# Reading the interface between a minibinder and a dehydratase

The target is a dehydratase from Sphingomonadaceae.

Target sequence: MRKFDELSVGETRQSEFVELTEHAIRAFAEQFDPQWFHIDPDAAKASPFGGLIASGAHLISLWRRIDHAINGDIAYQCGVGMENVKFVRAVSAGERLRLRSEIVAMRPSSTQAERGLVTMAYLMSNQDGETVMTLTALNLVYR

Starting minibinder sequence: ESPNLQVVRMMLEQAREALKVAEPEHRESIKKFIKFLEDLIKDAVENGHSGRTPEQLQAIFKKFFKESGIDKNKFFSAIFQ

Predicted starting complex, target first:
């Protein structure tokens, strides 16, 4: 586990691609965001996408899953928050997604010697290199 | 009326709601789409095109986005979350 003093501003990580299938899109949205363009393939065929698109909530969930794979070696204490979540492009069924992270700020605690605040910028992109979502996460990391 | 024309009406409702809270940079594109959908529904009702297939609608949408210059996938992230 890498602790706060083992991290550096400018450190980047990047995942492999993960395919987002129609089945996965529908299964997630039926539970968590049952809007017609996420769950009804027949109705979605009549839309400009010609099929289902992923819920923004699904993309946030994927961010957590993929970030665990690429940054799970960091000694996280807890998440403090996430900021500036932007859904930049719709994601259609069958697209492949990849996450890039960057440590953009670090601030040691002046009052709590055992931890520091790490700010991470994230960019999720599709198979064509197009940005689909961006966000910033704030985490406390053990020192 | 056909299920596919009902989908066009649902899209119009969604676009109208999105306009109420739209970021300034999306407002003109959303207004253009609203007008396009209103005209599409008017044509379907007045000229007997209420039975369009999904393929026919997709072709009409493709032409709209090509002619308007609106990037479909960026635009829909503003309306369909």
């Amino acid at each position: 586990m890498r602790k706060f003093d083992e991290l550096s501003v400018g450190e980047t990580r990047q995942s492999e691609f993960v395919e987002l299938t129609e089945h996965a899109i529908r299964a997630f949205a039926e539970q968590f965001d049952p809007q017609w363009f996420h769950i009804d393939p027949d109705a979605a065929k009549a839309s400009p996408f010609g099929g289902l698109i992923a819920s923004g909530a699904h993309l946030i969930s994927l961010w957590r899953r993929i970030d665990h794979a690429i940054n799970g070696d960091i000694a996280y204490q807890c998440g403090v928050g996430m900021e500036n979540v932007k859904f930049v492009r719709a994601v259609s069924a069958g697209e492949r997604l990849r996450l890039r992270s960057e440590i953009v700020a670090m601030r040691p605690s002046s009052t709590q010697a055992e931890r520091g605040l790490v700010t991470m910028a994230y960019l999720m992109s599709n198979q064509d290199g197009e940005t689909v979502m961006t966000l910033t996460a704030l985490n406390l990391v053990y020192r | 009326e056909s299920p596919n024309l009902q989908v066009v009406r649902m899209m119009l409702e969604q676009a109208r709601e999105a306009l109420k809270v739209a970021e300034p940079e999306h407002r003109e594109s959303i207004k253009k789409f609203i007008k396009f959908l209103e005209d599409l529904i008017k044509d379907a009702v007045e000229n007997g095109h209420s039975g369009r297939t999904p393929e026919q609608l997709q072709a009409i949408f493709k032409k709209f986005f090509k002619e308007s210059g609106i990037d479909k996938n960026k635009f829909f992230s503003a309306i369909f979350q």

All structures and outcomes here are computational predictions, and none has been tested by experiment.

## Helix 3 and its neighbors along the target's loop

The first mutant carries P54→A and F61→Y, both in binder helix 3, and its predicted affinity rises. Alanine keeps the proline's contact with target K45. Tyrosine rests against target S47 and P48 as phenylalanine did, but also reaches target A46 and hydrogen-bonds to its backbone. Nearby, binder Q58 gains a hydrogen bond to the backbone of target S47. The new hydroxyl is a plausible cause, although this pair cannot assign credit. Both substitutions are carried forward.

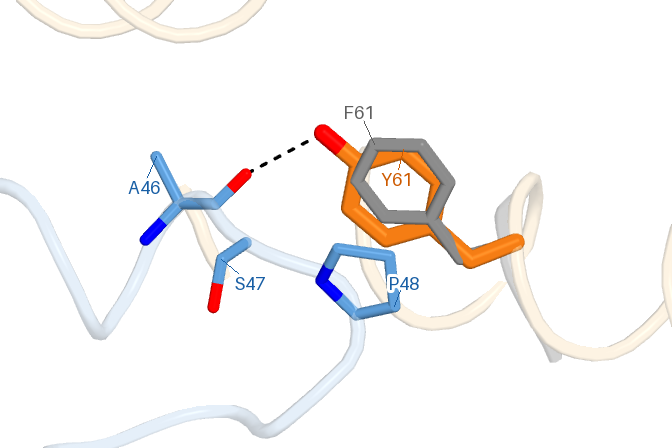
Binder F61→Y beside target A46, S47 and P48, with the old side chain gray, the new one orange and target residues blue. These views use one predicted model apiece and draw its polar contacts as dashes; the discussion ignores those that don't recur across predictions.

The Q14→V mutant seems, in the prediction, to have about the same affinity as the best design so far. Glutamine, on binder helix 1, hydrogen-bonds to target W36, whereas valine only grazes target W36 and F37. That bond may be worth little, or new contacts from binder S77 and F80 may compensate. Glutamine stays.

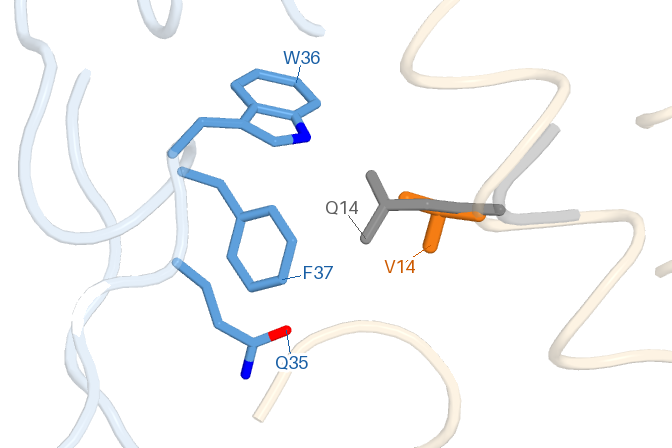
Binder Q14→V near target Q35, W36 and F37.

With K72→Y in helix 4, the binder is expected to bind about as well as before. Lysine touches target P48 and hydrogen-bonds to its backbone, while tyrosine lies against target F49 instead. Exchanging a polar contact for an aromatic one looks like an even trade, and the substitution is not kept.

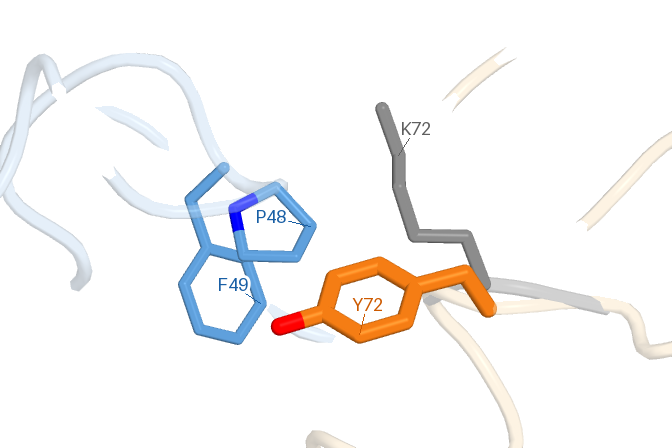
Binder K72→Y alongside target P48 and F49.

Placed in the best design so far, Y61→V and Q81→N appear strongly unfavorable to modelled binding. Valine retains only the contact with target P48, and binder Q58 loses its bond to target S47. At the binder's C-terminus, asparagine leaves target F87 and makes a backbone-to-backbone hydrogen bond with target G56. Valine is probably too short to stand in for tyrosine, though either substitution could contribute. Neither is kept.

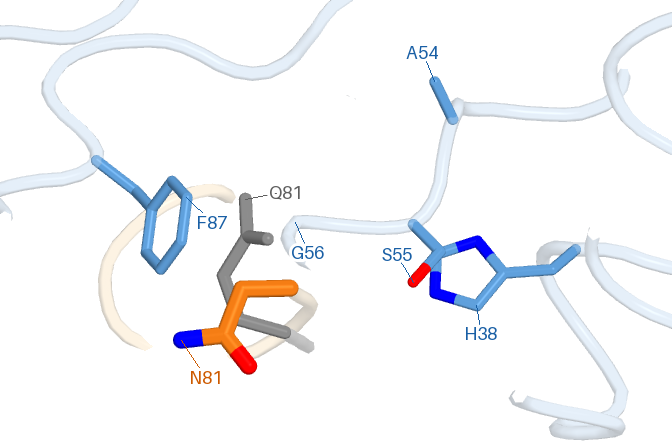
Binder Q81→N among target H38, S55, G56 and F87.

## Helices 1 and 4

Together, M11→T and Q14→D in binder helix 1 seem not to matter for predicted binding. Methionine spans target W36, S47 and P48, while threonine reaches only P48. Aspartate preserves the glutamine's hydrogen bond to target W36. Binder Y61 also loses its bond to target A46 without an evident penalty, a caution against resting an explanation on any single bond. The pair is set aside.

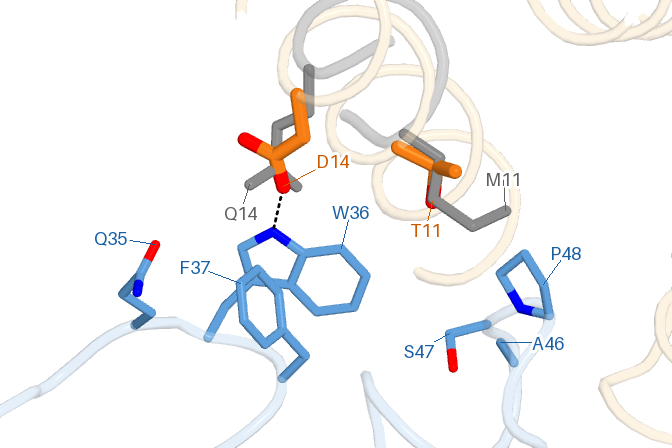
Binder M11→T and Q14→D facing target W36, F37, S47 and P48.

The effect of M11→A with S77→A is improved computed binding relative to the best design so far. Binder A11 touches only target P48. In helix 4, serine's hydrogen bond to the backbone of target F87 gives way to alanine's contacts with target V88 and R89. Alanine favors helices and has no hydroxyl to strip of water, which may help, but the two substitutions are not separated here. Both are carried forward.

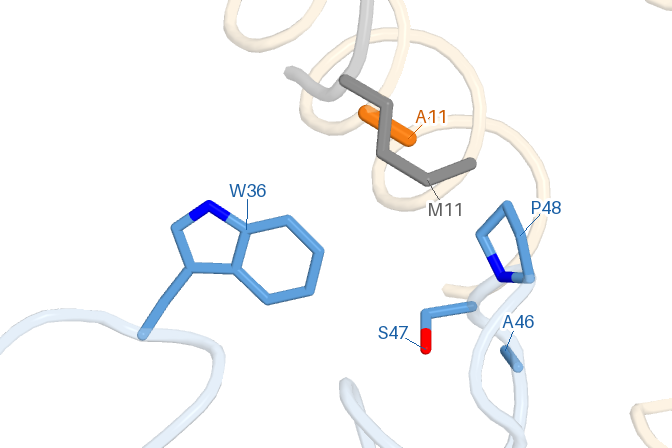
Binder M11→A next to target W36, A46, S47 and P48.

## Helix 3 against target K45 to P48

When the binder is modified by Y61→F and K72→M, its predicted affinity falls sharply. Binder residue 72 makes only glancing contact with target P48, before and after. Phenylalanine still covers target S47 and P48 but cannot hydrogen-bond to target A46, and the bond from binder Q58 to target S47 disappears too. This reverses the hydrogen-bond gains of the first mutant and points toward the hydroxyl, although methionine may share the blame. Neither substitution is kept.

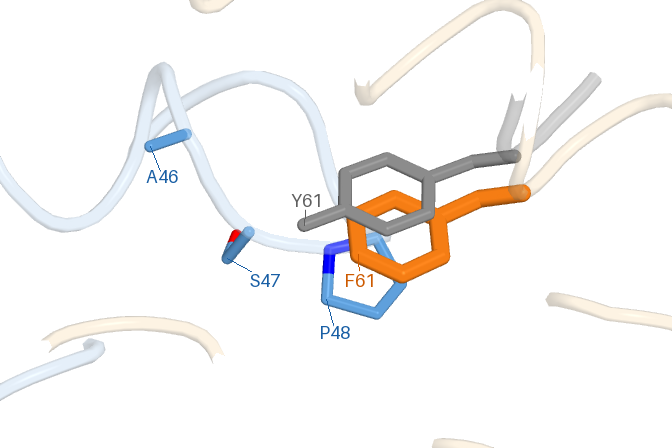
Binder Y61→F beside target A46, S47 and P48.

For the Y61→M mutant, modelled affinity is far lower than that of the best design so far. Methionine holds on to target P48 alone, and binder Q58 again lets go of target S47. This single substitution isolates position 61: a flexible hydrophobic chain apparently cannot replace a rigid ring that both covers the loop and presents a hydroxyl to the backbone. Tyrosine stays.

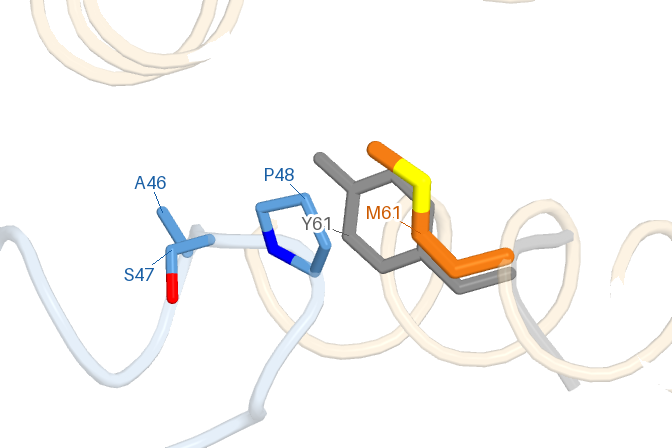
Binder Y61→M with target A46, S47 and P48.

With A54→P restoring the starting residue, the binder plausibly binds about the same, according to the prediction. Alanine touches target K45 and A46. Proline touches only K45, but binder L57 picks up contact with target A46. Such indifference suggests that tyrosine supplied most of the first mutant's gain. Alanine remains.

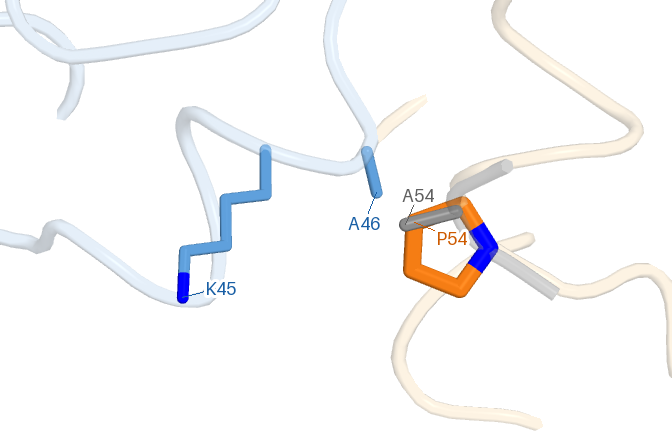
Binder A54→P near target K45 and A46.

Combining A54→P with Y61→E in the best design so far seems highly unfavorable to predicted binding. Proline keeps the contacts with target K45 and A46, but glutamate meets only target P48, and binder Q58 loses its bond to target S47. Since proline alone is tolerated, glutamate is the likely cause. Its carboxylate offers no ring and cannot donate a hydrogen bond to a backbone carbonyl. The pair is dropped.

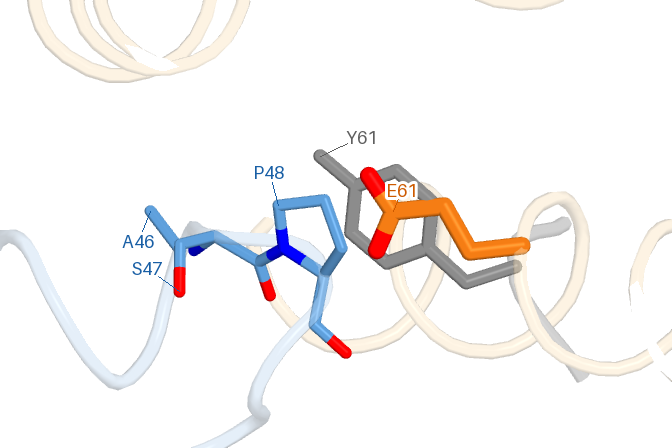
Binder Y61→E facing target A46, S47 and P48.

The pair Q58→T and Y61→I seems to hurt computed binding severely. Glutamine hydrogen-bonds to the backbone of target K45 and S47, while the shorter threonine scarcely reaches target K45 and G50. Isoleucine keeps only the contact with target P48. Helix 3 thus loses its hydrogen bonds to the target's backbone, which probably explains the drop, though the share due to threonine is unknown. Neither is kept.

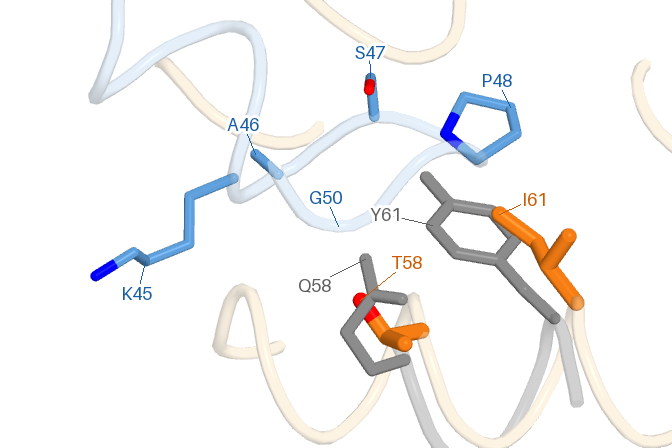
Binder Q58→T and Y61→I along target K45, A46, S47, P48 and G50.

## Helix 4 and the C-terminal tail

F75→L, in binder helix 4, improves modelled engagement of the target relative to the best design so far. Neither side chain makes lasting contact with the target, although binder Q81 gains a hydrogen bond to the backbone of target G56. Direct contacts do not explain the gain; leucine may alter the binder's internal packing and so reposition its tail. The substitution is carried forward.

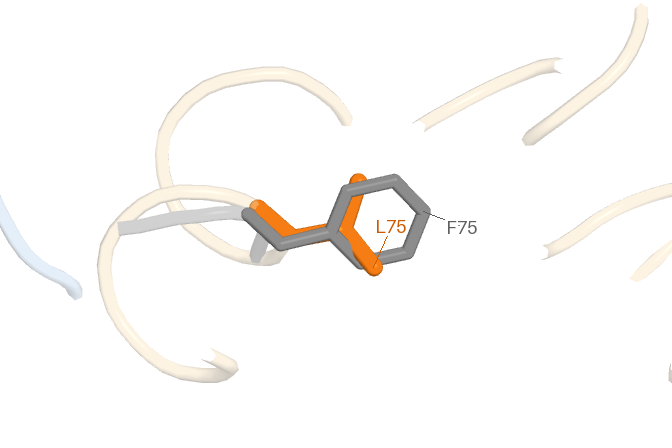
Binder F75→L, with no target residue close enough to be drawn.

The next mutant introduces A54→Q and N73→T, and predicted affinity holds steady. Glutamine touches target K45 and A46 as alanine did. Threonine keeps asparagine's contact with target R89 and its backbone-to-backbone bond with target A90, and adds a hydrogen bond to R89. Such a bond may yield little because water competes for the same groups. Neither substitution is adopted.

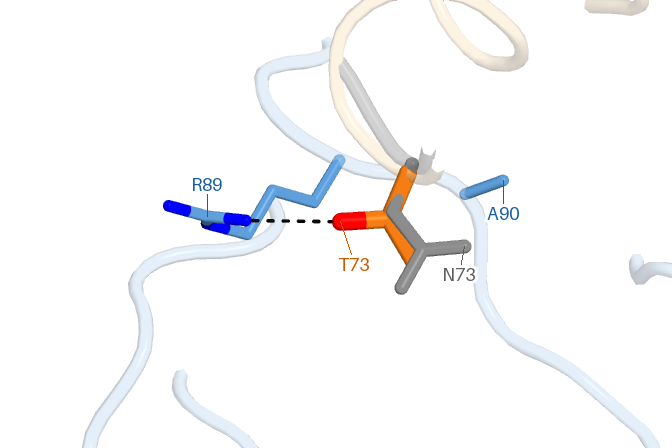
Binder N73→T beside target R89 and A90.

Compared with the best design so far, the mutant with F76→Y and A77→F has a much lower computed affinity. Tyrosine keeps the contacts with target P48 and F49, while binder residue 77 switches from target R89 to F87. Binder Y61, K74 and F80 lose contact with target A46, R89 and I53, respectively. A bulky ring at 77 may wedge the surfaces apart, or the hydroxyl at 76 may sit poorly among nonpolar groups. Both are discarded.

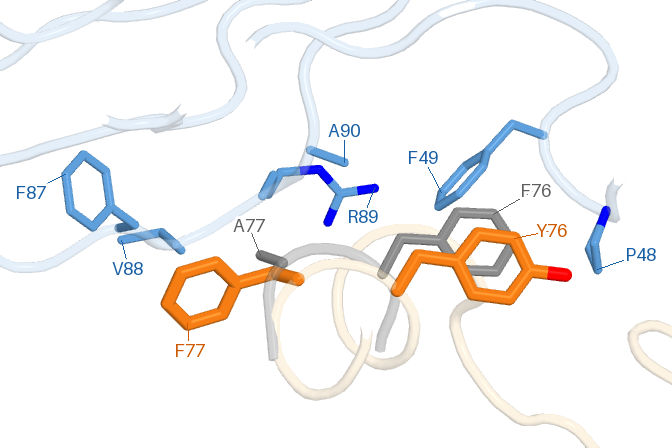
Binder F76→Y and A77→F among target P48, F49, F87 and R89.

With Q81→K at its C-terminus, the binder is expected to bind much as before. Lysine gives up glutamine's side-chain bond to target G56 and its contact with target F87, but the binder's backbone still hydrogen-bonds to target H38 and G56. The side chain therefore seems dispensable, which also makes its bond a doubtful explanation for the gain from F75→L. Glutamine stays.

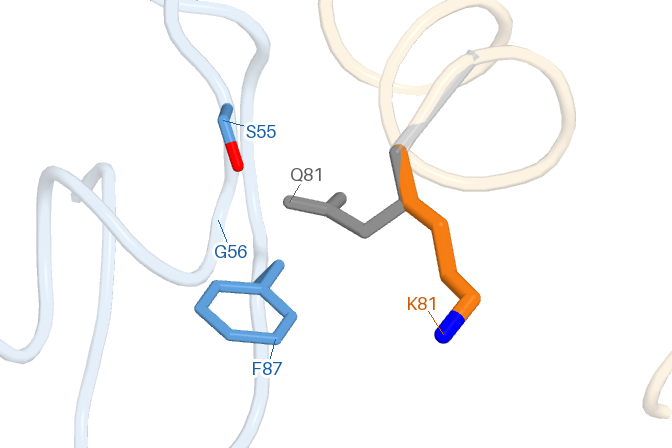
Binder Q81→K near target S55, G56 and F87.

## Around target W36, A46 and F49

A11→E, placed in helix 1 of the best design so far, appears unfavorable to predicted binding. Glutamate touches target S47 as well as W36 and P48, which alanine already reaches, but binder Y61 loses its hydrogen bond and contact with target A46. Lodging a charge between tryptophan and proline is probably costly, and it may disturb the tyrosine as well. Alanine is retained.

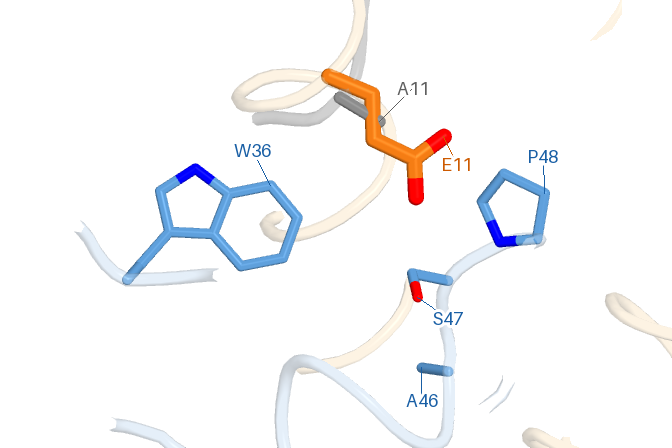
Binder A11→E next to target W36, A46, S47 and P48.

L57→Q, in binder helix 3, seems to make little difference to modelled binding. Leucine only brushes target A46, whereas glutamine hydrogen-bonds to its backbone. Meanwhile, binder A11 slips away from target P48. The new bond may merely repay that loss and the cost of taking an amide out of water. Leucine stays.

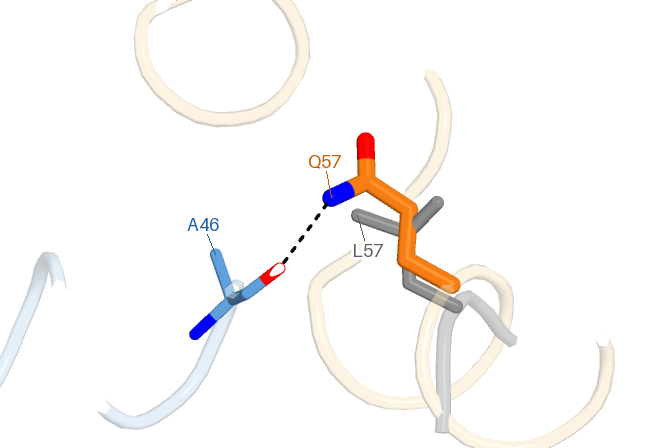
Binder L57→Q beside target A46.

N73→Y with F80→I leaves predicted engagement comparable to that of the best design so far. Tyrosine preserves the contact with target R89 and the backbone bond with target A90, and isoleucine meets target F37, F49 and I53 just as phenylalanine does. Binder F76 and I79 gain contacts while binder Q81 loses its backbone hydrogen bonds, changes that may cancel. The pair is not kept.

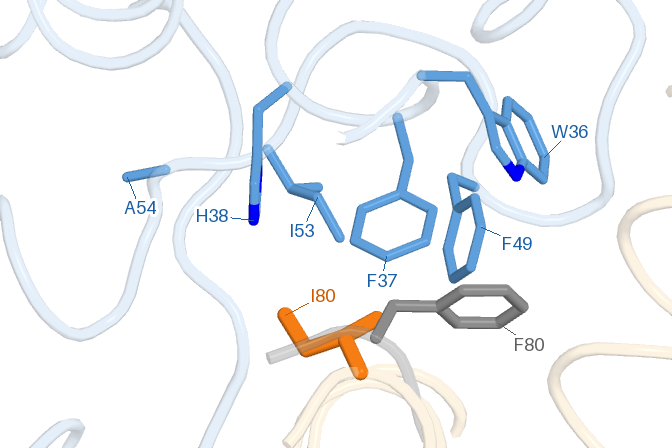
Binder F80→I among target W36, F37, H38, F49 and I53.

## The whole interface

The best design overall carries M11→A, P54→A, F61→Y, F75→L and S77→A. It is predicted to bind far better than the start, and its interface is modelled with confidence.

Final sequence: ESPNLQVVRMALEQAREALKVAEPEHRESIKKFIKFLEDLIKDAVENGHSGRTAEQLQAIYKKFFKESGIDKNKLFAAIFQ

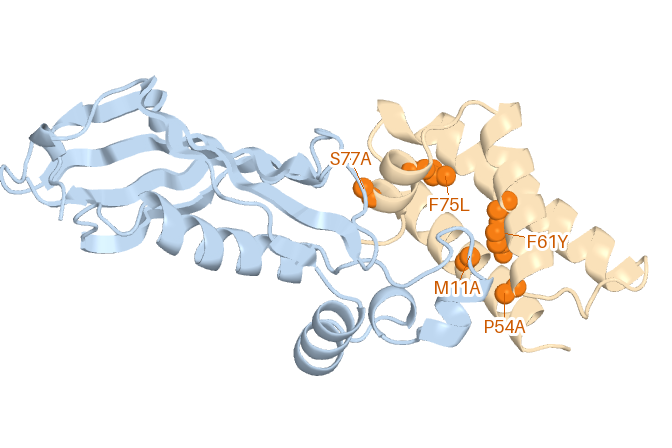
The final complex, with the target pale blue, the binder pale orange and side chains that differ from the start as orange spheres.

The predictions most clearly favor a binder that grips the target's backbone from K45 to S47 while covering target P48. Tyrosine at binder position 61 does both, supported by glutamine at 58. Every mutant replacing that tyrosine fares far worse and also lacks the bond from position 58 to target S47, suggesting that the two residues work together.

Nonpolar contacts surround this pair. Binder V7 and M10 meet target W36, binder F76 covers target P48 and F49, and a hydrophobic side chain at binder position 80 lies against target F37, F49 and I53. Binder D71 forms a salt bridge with target R89, though its value is untested. The favored design has alanine at 11 and 77, and leucine at 75, away from direct contact.

Binder positions 14, 54, 57, 72, 73 and 81 appear tolerant, and extra hydrogen bonds from 57 or 73 bring no clear predicted gain. The predictions argue against replacing Y61, placing a negative charge at 11, or combining a hydroxyl at 76 with a bulky ring at 77.